# Nanobody substitutions at a strand-and-helix site on PemK

A strand valine, touched by both CDR1 and CDR3 of the starting nanobody, sits at the centre of this site on the growth inhibitor PemK from unclassified Nitrosomonadales. Every structure and outcome here comes from computation, not measurement.

Target sequence: MKMQFSPQVGDVCFCHLPEEGFAKQAKLRPVIILDAAIEDGIQYLTVAKDTSQNIDKCYLGEFVVTSSTDLRVCGLVKPTKFQLNRIEKLPLSDQWFEGKIGSLPTTLHPALVRAAQETGLI

Starting nanobody: QLQLVESGGGLVQAGGSMRLSCAASGSVIGYYMGWHRQAPGKQRELVAAISGDSTTYDDSVKGRFTISRDNTKNTVYLQMNSLKVEDTAVYYCARSLFPDSPLTYWGQGTQVTVSS

A model of the two together, with the target as the first chain:
Amino acid sequence: MKMQFSPQVGDVCFCHLPEEGFAKQAKLRPVIILDAAIEDGIQYLTVAKDTSQNIDKCYLGEFVVTSSTDLRVCGLVKPTKFQLNRIEKLPLSDQWFEGKIGSLPTTLHPALVRAAQETGLI
Amino acid sequence: QLQLVESGGGLVQAGGSMRLSCAASGSVIGYYMGWHRQAPGKQRELVAAISGDSTTYDDSVKGRFTISRDNTKNTVYLQMNSLKVEDTAVYYCARSLFPDSPLTYWGQGTQVTVSS
């Protein structure tokens, strides 16, 4: 089954992230796309993981989405922090990705760029 | 470090066609990719951009120019039809994260000269 979106840096997607620890079932979580590439005919996305913990704190390599307007554009239902020091590179397939739920609003583009610079991604 | 190499420029008569290519050393998929041009004595201006499924064109080239990409070849194209003398410029390929991002990578440029 083929996913039907064109990935873009700054897009927010639902993703079945690999769980840490013992054999936990993968959880469907929002992620933000940081990079896309094709390697050996397979398309891969590099994504940053989300958290709803410690939203009032923003460490190096992190940015938060809190305003109702920004949350709606991102497709998020609650305050969320994206952590660019916690990334995954996953094949673009129905095994890992459910689809796009939103995109980073223009007001938050500087925050993503700052966080990416702080983690050395750019 | 990302490298962008433009090719396909040269001399063409007005009314003619030309296709420019931009070969990237890294991915073009998922990025804001653009063609800009700079005529002598003028500032560099956006000609066309492609991002996801969306394309944007300067009003002066709409209907004549088409931007496209081949994600498997990491290459972006600019098909230029019905060329005019005022299209004469150095054409540059660019990649950025966002249209408003200060972190834009530029190619070295390829000269397009349209003769009457």

That valine is target V9. Binder G30 hydrogen-bonds to its backbone, while binder Y31, L97 and F98 rest against it. Nearby, CDR2 meets the polar target residues S6 and Q8, and CDR3 reaches the target helix carrying H109, L112 and V113.

## 1. I29L + L97F

With I29L in CDR1 and L97F in CDR3, predicted affinity increases. Binder L29 stays against target A36 and Q43 but trades P7 for I38. Binder F97 keeps the leucine's contact with target V9 and also reaches A116 and I122. The larger ring may cover this hydrophobic patch better, though neither substitution can be credited alone. Both are carried forward.

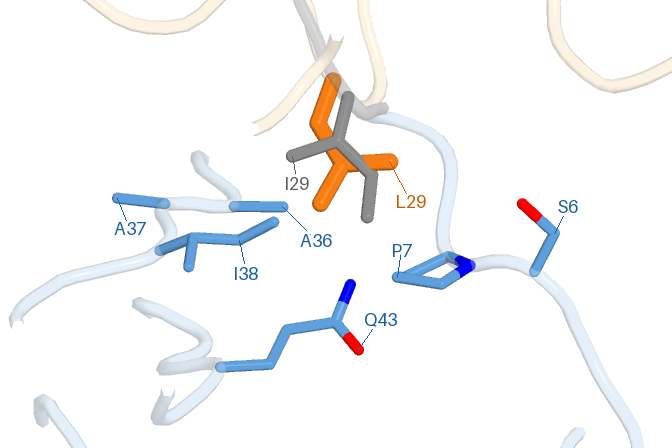
I29L, with the old side chain gray, the new one orange and target residues, including P7, A36, I38 and Q43, blue. The close-ups each come from a single predicted structure, whose polar contacts are dashed; a bond that most other predictions lack is treated as absent in the text.

## 2. D100L

D100L in CDR3 brings a large predicted loss against the best design so far. Binder D100 lies against target H109 and hydrogen-bonds to it, which a leucine side chain cannot do. The variant cannot be placed reliably, so the missing bond is only a likely cause.

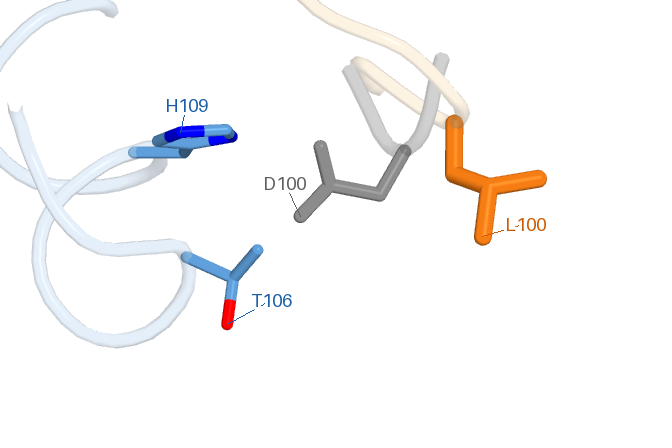
D100L beside target T106 and H109.

## 3. Y31L

Y31L in CDR1 is predicted to diminish binding sharply. Binder Y31 rests on target V9 and D35 and hydrogen-bonds to D35, whereas the leucine variant yields no dependable complex. Leucine remains hydrophobic but lacks the ring and hydroxyl that appear to suit this partly polar surface.

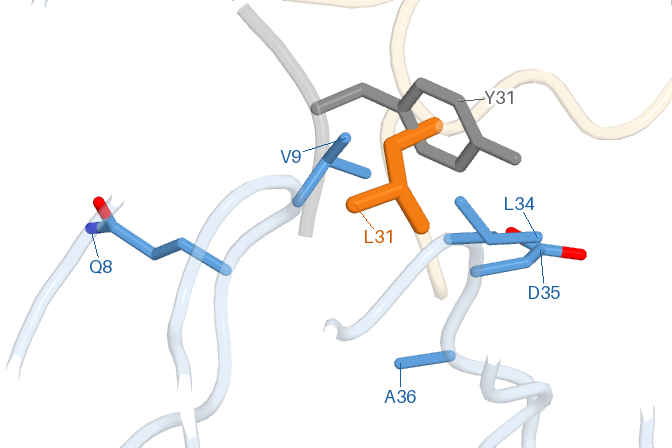
Y31L near target V9, L34 and D35.

## 4. G52N

G52N in CDR2 leaves predicted affinity about the same. Binder N52 retains the backbone bond to target Q8, touches S6 and bonds to the backbone of P7. New packing appears elsewhere, but binder S51 loses its bond to target Q8, and binder F97 and L103 leave target A116 and I122, respectively. These changes may cancel, and the substitution is not kept.

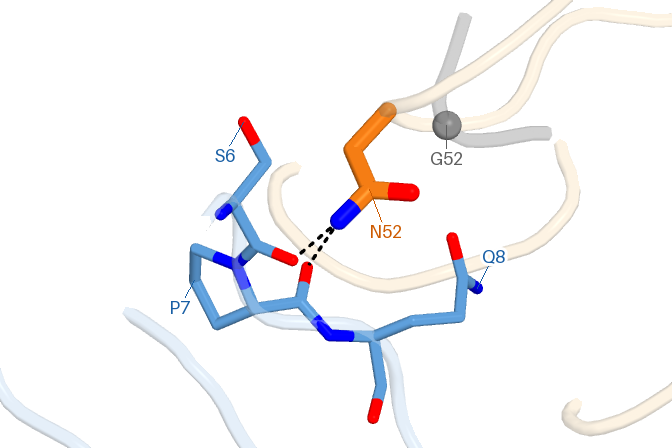
G52N alongside target S6, P7 and Q8.

## 5. Y31V + F97N

The predicted effect of Y31V + F97N is strongly negative. Both original rings cover target V9, with binder Y31 also bonding to target D35 and binder F97 reaching target A116 and I122. No trustworthy arrangement emerges without them. Smaller side chains probably leave this surface poorly covered, but their separate effects are unresolved.

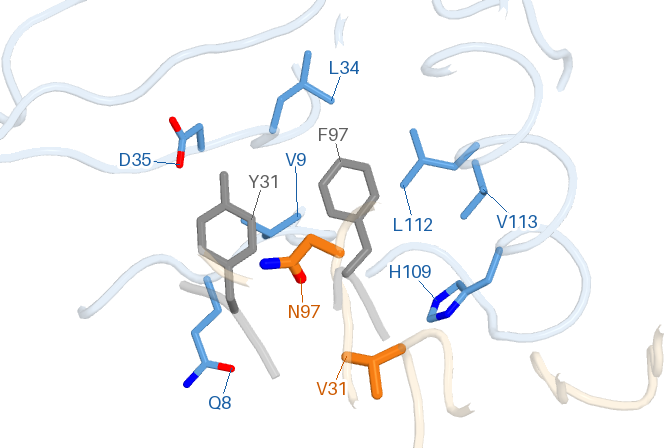
Y31V + F97N with target V9, D35, L112 and V113.

## 6. F97D + L103D

Predicted affinity decreases greatly with F97D + L103D in CDR3. Binder F97 and L103 share contact with target I122, the former also meeting target V9 and A116, the latter Q117. The variant's placement is uncertain. Burying carboxylates against this largely nonpolar patch would plausibly be costly.

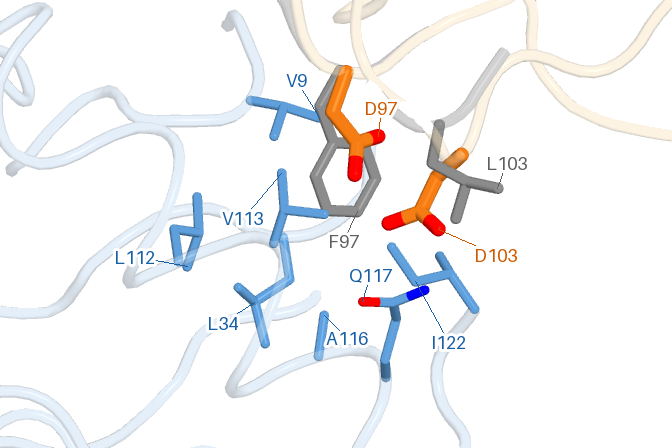
F97D + L103D, laid onto the earlier design's pose, near target V9, A116, Q117 and I122.

## 7. S51N

S51N in CDR2 gives a predicted loss. Serine and asparagine both hydrogen-bond to target Q8, and binder F97 even gains contact with target L112. The contacts do not explain this result.

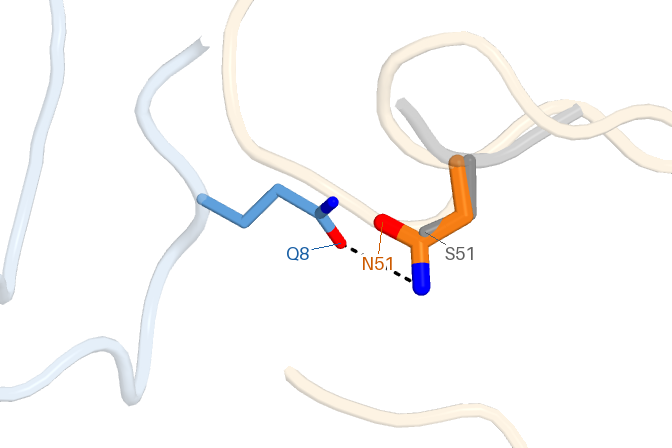
S51N next to target Q8.

## 8. G52S

G52S is predicted to boost binding. Binder S52 keeps the backbone bond to target Q8, adds bonds to Q8 and the P7 backbone, and touches S6. Binder L29 gains target P7 and A37, while binder S51 gives up its bond to target Q8 and binder F97 leaves target A116.

Asparagine makes similar contacts here without a gain, so serine's smaller size or its extra bond may matter. S52 joins the best design so far.

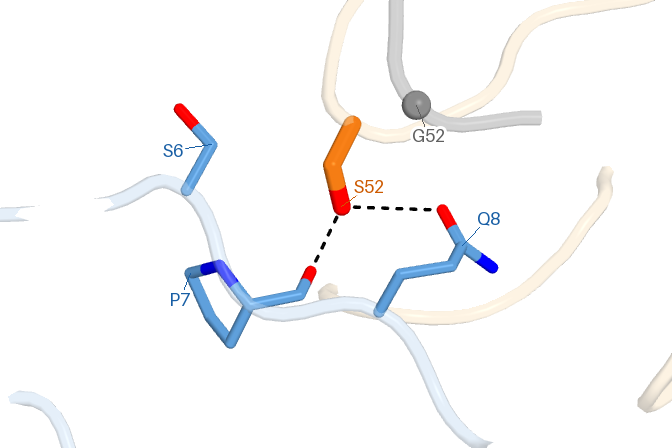
G52S alongside target S6, P7 and Q8.

## 9. G30S

A large predicted loss follows G30S in CDR1. Binder G30 uses its backbone to bond with target Q8 and the backbone of V9. With serine, the nanobody sits differently and this position only grazes target D35. The close backbone approach may leave no room for a side chain.

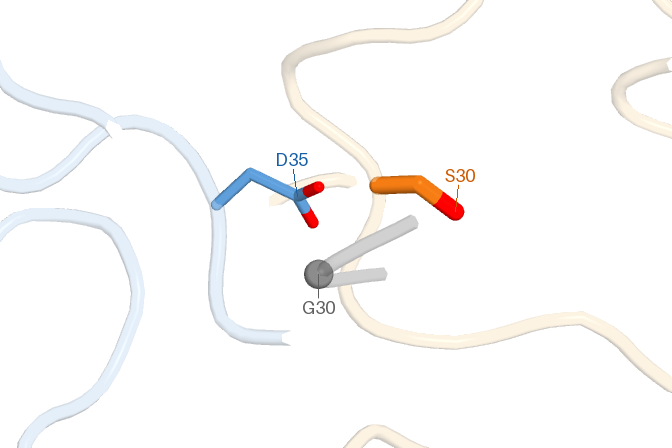
G30S near target D35, with the old binder laid onto the new pose.

## 10. G30L

With G30L, predicted affinity decreases steeply. The glycine's bonds to target Q8 and V9 give way to a complex too uncertain to interpret. Together with the serine result, this suggests that the position needs glycine's small size or its backbone freedom.

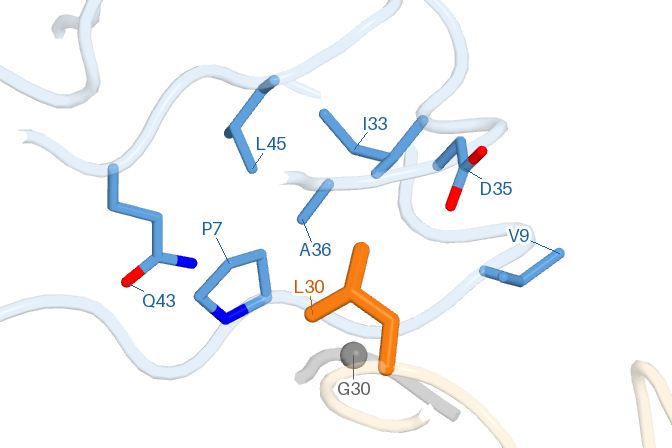
G30L among target P7, V9, D35 and A36.

## 11. F97Q

F97Q is predicted to diminish binding greatly. Binder F97 lies against target V9, L112 and I122. Glutamine instead bonds to the backbones of target P7 and V9 and touches Q8 and V9, while binder S27 and L29 lose target A37. The new polar bonds apparently cannot replace the ring's hydrophobic packing.

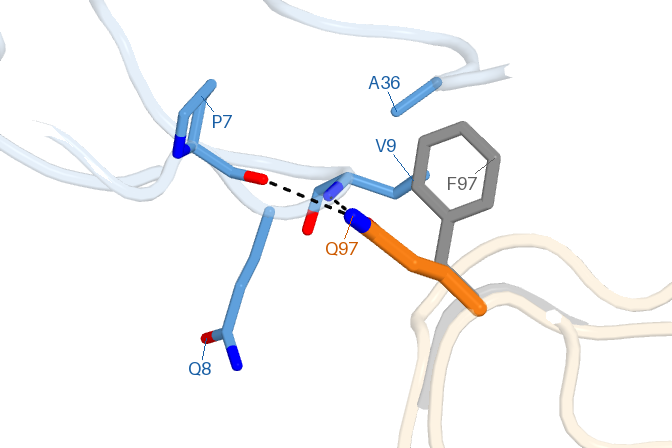
F97Q with target P7, Q8, V9 and A36, the old binder laid onto the new pose.

## 12. L103V

The predicted effect of L103V in CDR3 is positive. Binder L103 touches target I122, whereas valine has no lasting contact with the target. Elsewhere, binder Y31 gains a bond to the backbone of target L34, and binder F97 gains target V113 and A116. Binder L29 loses target P7 and A37, and binder G30 loses its bond to target Q8.

The benefit may be indirect, with a shorter side chain letting the aromatic residues settle better. V103 is carried forward.

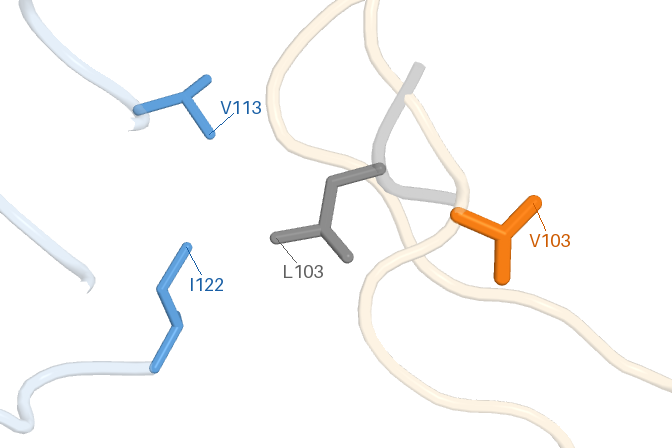
L103V near target V113 and I122.

## 13. S27L + Y105W

S27L + Y105W, in CDR1 and CDR3, produces a large predicted loss. In the best design so far, binder S27 bonds to the backbone of target A36 and binder Y105 leans on target I122. The variant has no reliable docking arrangement. Losing the serine hydroxyl, adding a bulkier ring, or both could be responsible.

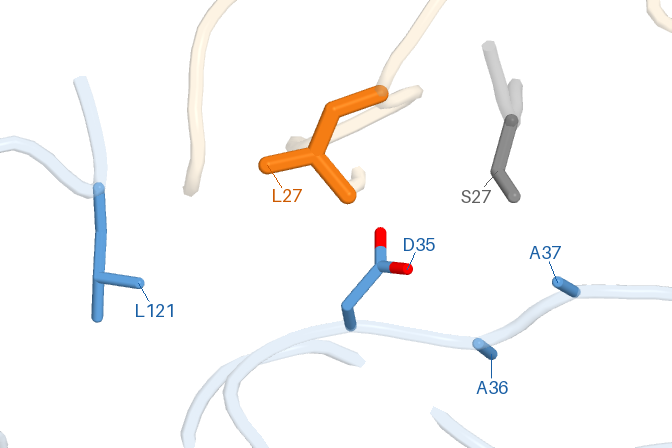
S27L, laid onto the earlier design's pose, near target D35, A36, A37 and L121.

## 14. S52G + S101E

Predicted affinity is essentially unchanged by S52G + S101E. Glycine keeps the backbone bond to target Q8 but loses serine's packing there and its bond to target P7. In CDR3, binder S101 only brushes target H109 and V113, whereas glutamate lies against both and P110. A gain on the helix may offset a loss in CDR2. Neither substitution is kept.

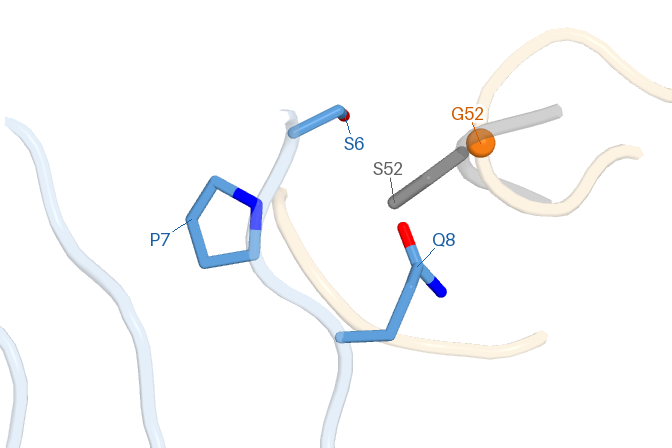
S52G alongside target S6, P7 and Q8.

## 15. S52D + F98Y

For S52D + F98Y, the predicted effect is strongly negative. Binder S52 bonds to target P7 and Q8, and binder F98 nestles among target V9, G10, H109, L112 and V113. The variant's contacts cannot be assigned with confidence. The added charge in CDR2 or a hydroxyl in the ring's snug pocket could each be at fault.

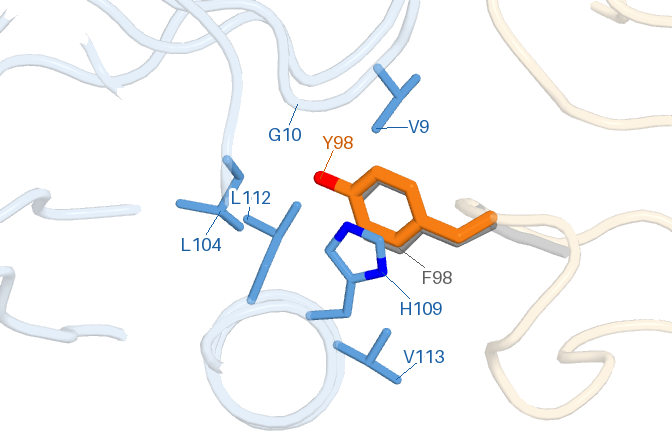
F98Y among target V9, G10, H109, L112 and V113.

## 16. D100L

D100L, now on a design carrying S52 and V103, is predicted to diminish binding. The aspartate's bond and packing with target H109 disappear, and leucine only skims target T106. The loss is milder than in trial 2, but both results suggest that H109 favors a polar partner here.

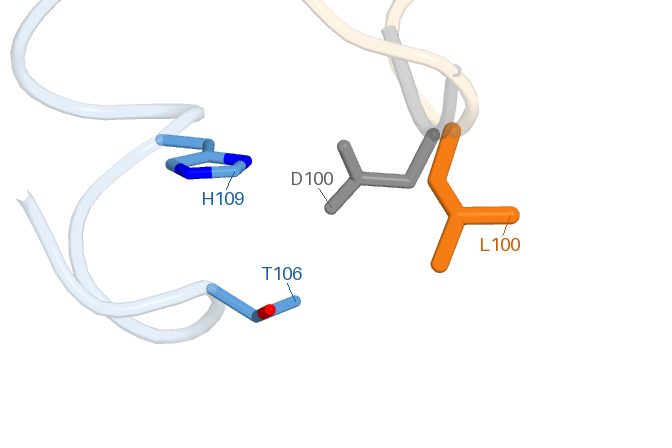
D100L beside target T106 and H109.

## 17. F98S

Predicted affinity decreases sharply with F98S in CDR3. Binder F98 bridges target V9 and G10 to the helix residues H109, L112 and V113, and no credible complex emerges with serine. A small polar side chain probably leaves this pocket unfilled.

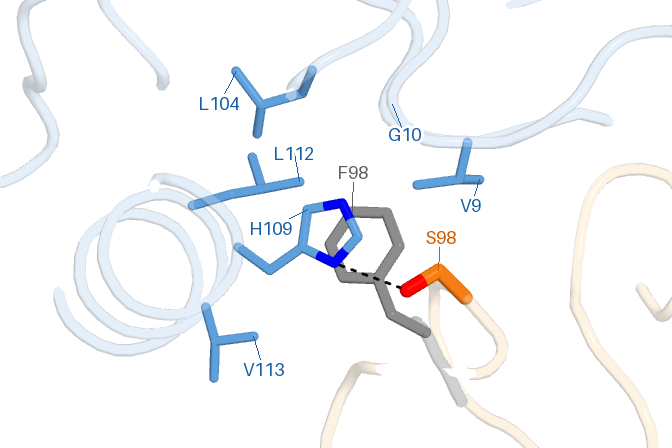
F98S among target V9, G10, H109, L112 and V113.

## The final design and what the site favors

The overall best design comes from trial 12 and carries I29L + G52S + L97F + L103V. It shows a large predicted gain over the start, and its interface is modelled with confidence.

Final nanobody: QLQLVESGGGLVQAGGSMRLSCAASGSVLGYYMGWHRQAPGKQRELVAAISSDSTTYDDSVKGRFTISRDNTKNTVYLQMNSLKVEDTAVYYCARSFFPDSPVTYWGQGTQVTVSS

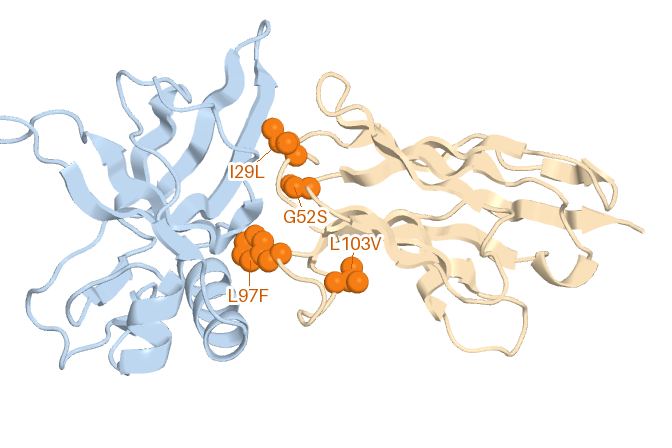
The whole final complex, with the target pale blue, the binder pale orange and side chains that differ from the start as orange spheres.

The predictions favor aromatic side chains around target V9. Binder F97 and F98 link that strand residue to the hydrophobic face of the helix, while binder Y31 combines packing with bonds to target D35 and the L34 backbone. Glycine is favored at binder position 30, where it pairs with the backbone of target V9.

Around this core, the predictions favor serines at binder positions 51 and 52 near target Q8, and aspartate at binder position 100 facing target H109. Valine is preferred to leucine at binder position 103 despite making no steady contact. Binder L29 fits against target A36, I38 and Q43, and binder S27 bonds to the target A36 backbone, although neither position is tested alone.

The clearest things to avoid are a side chain at binder position 30, loss of the rings at 31, 97 or 98, and leucine at 100. Acidic residues facing the patch around target I122 also look unfavorable, though that prediction rests on a paired substitution.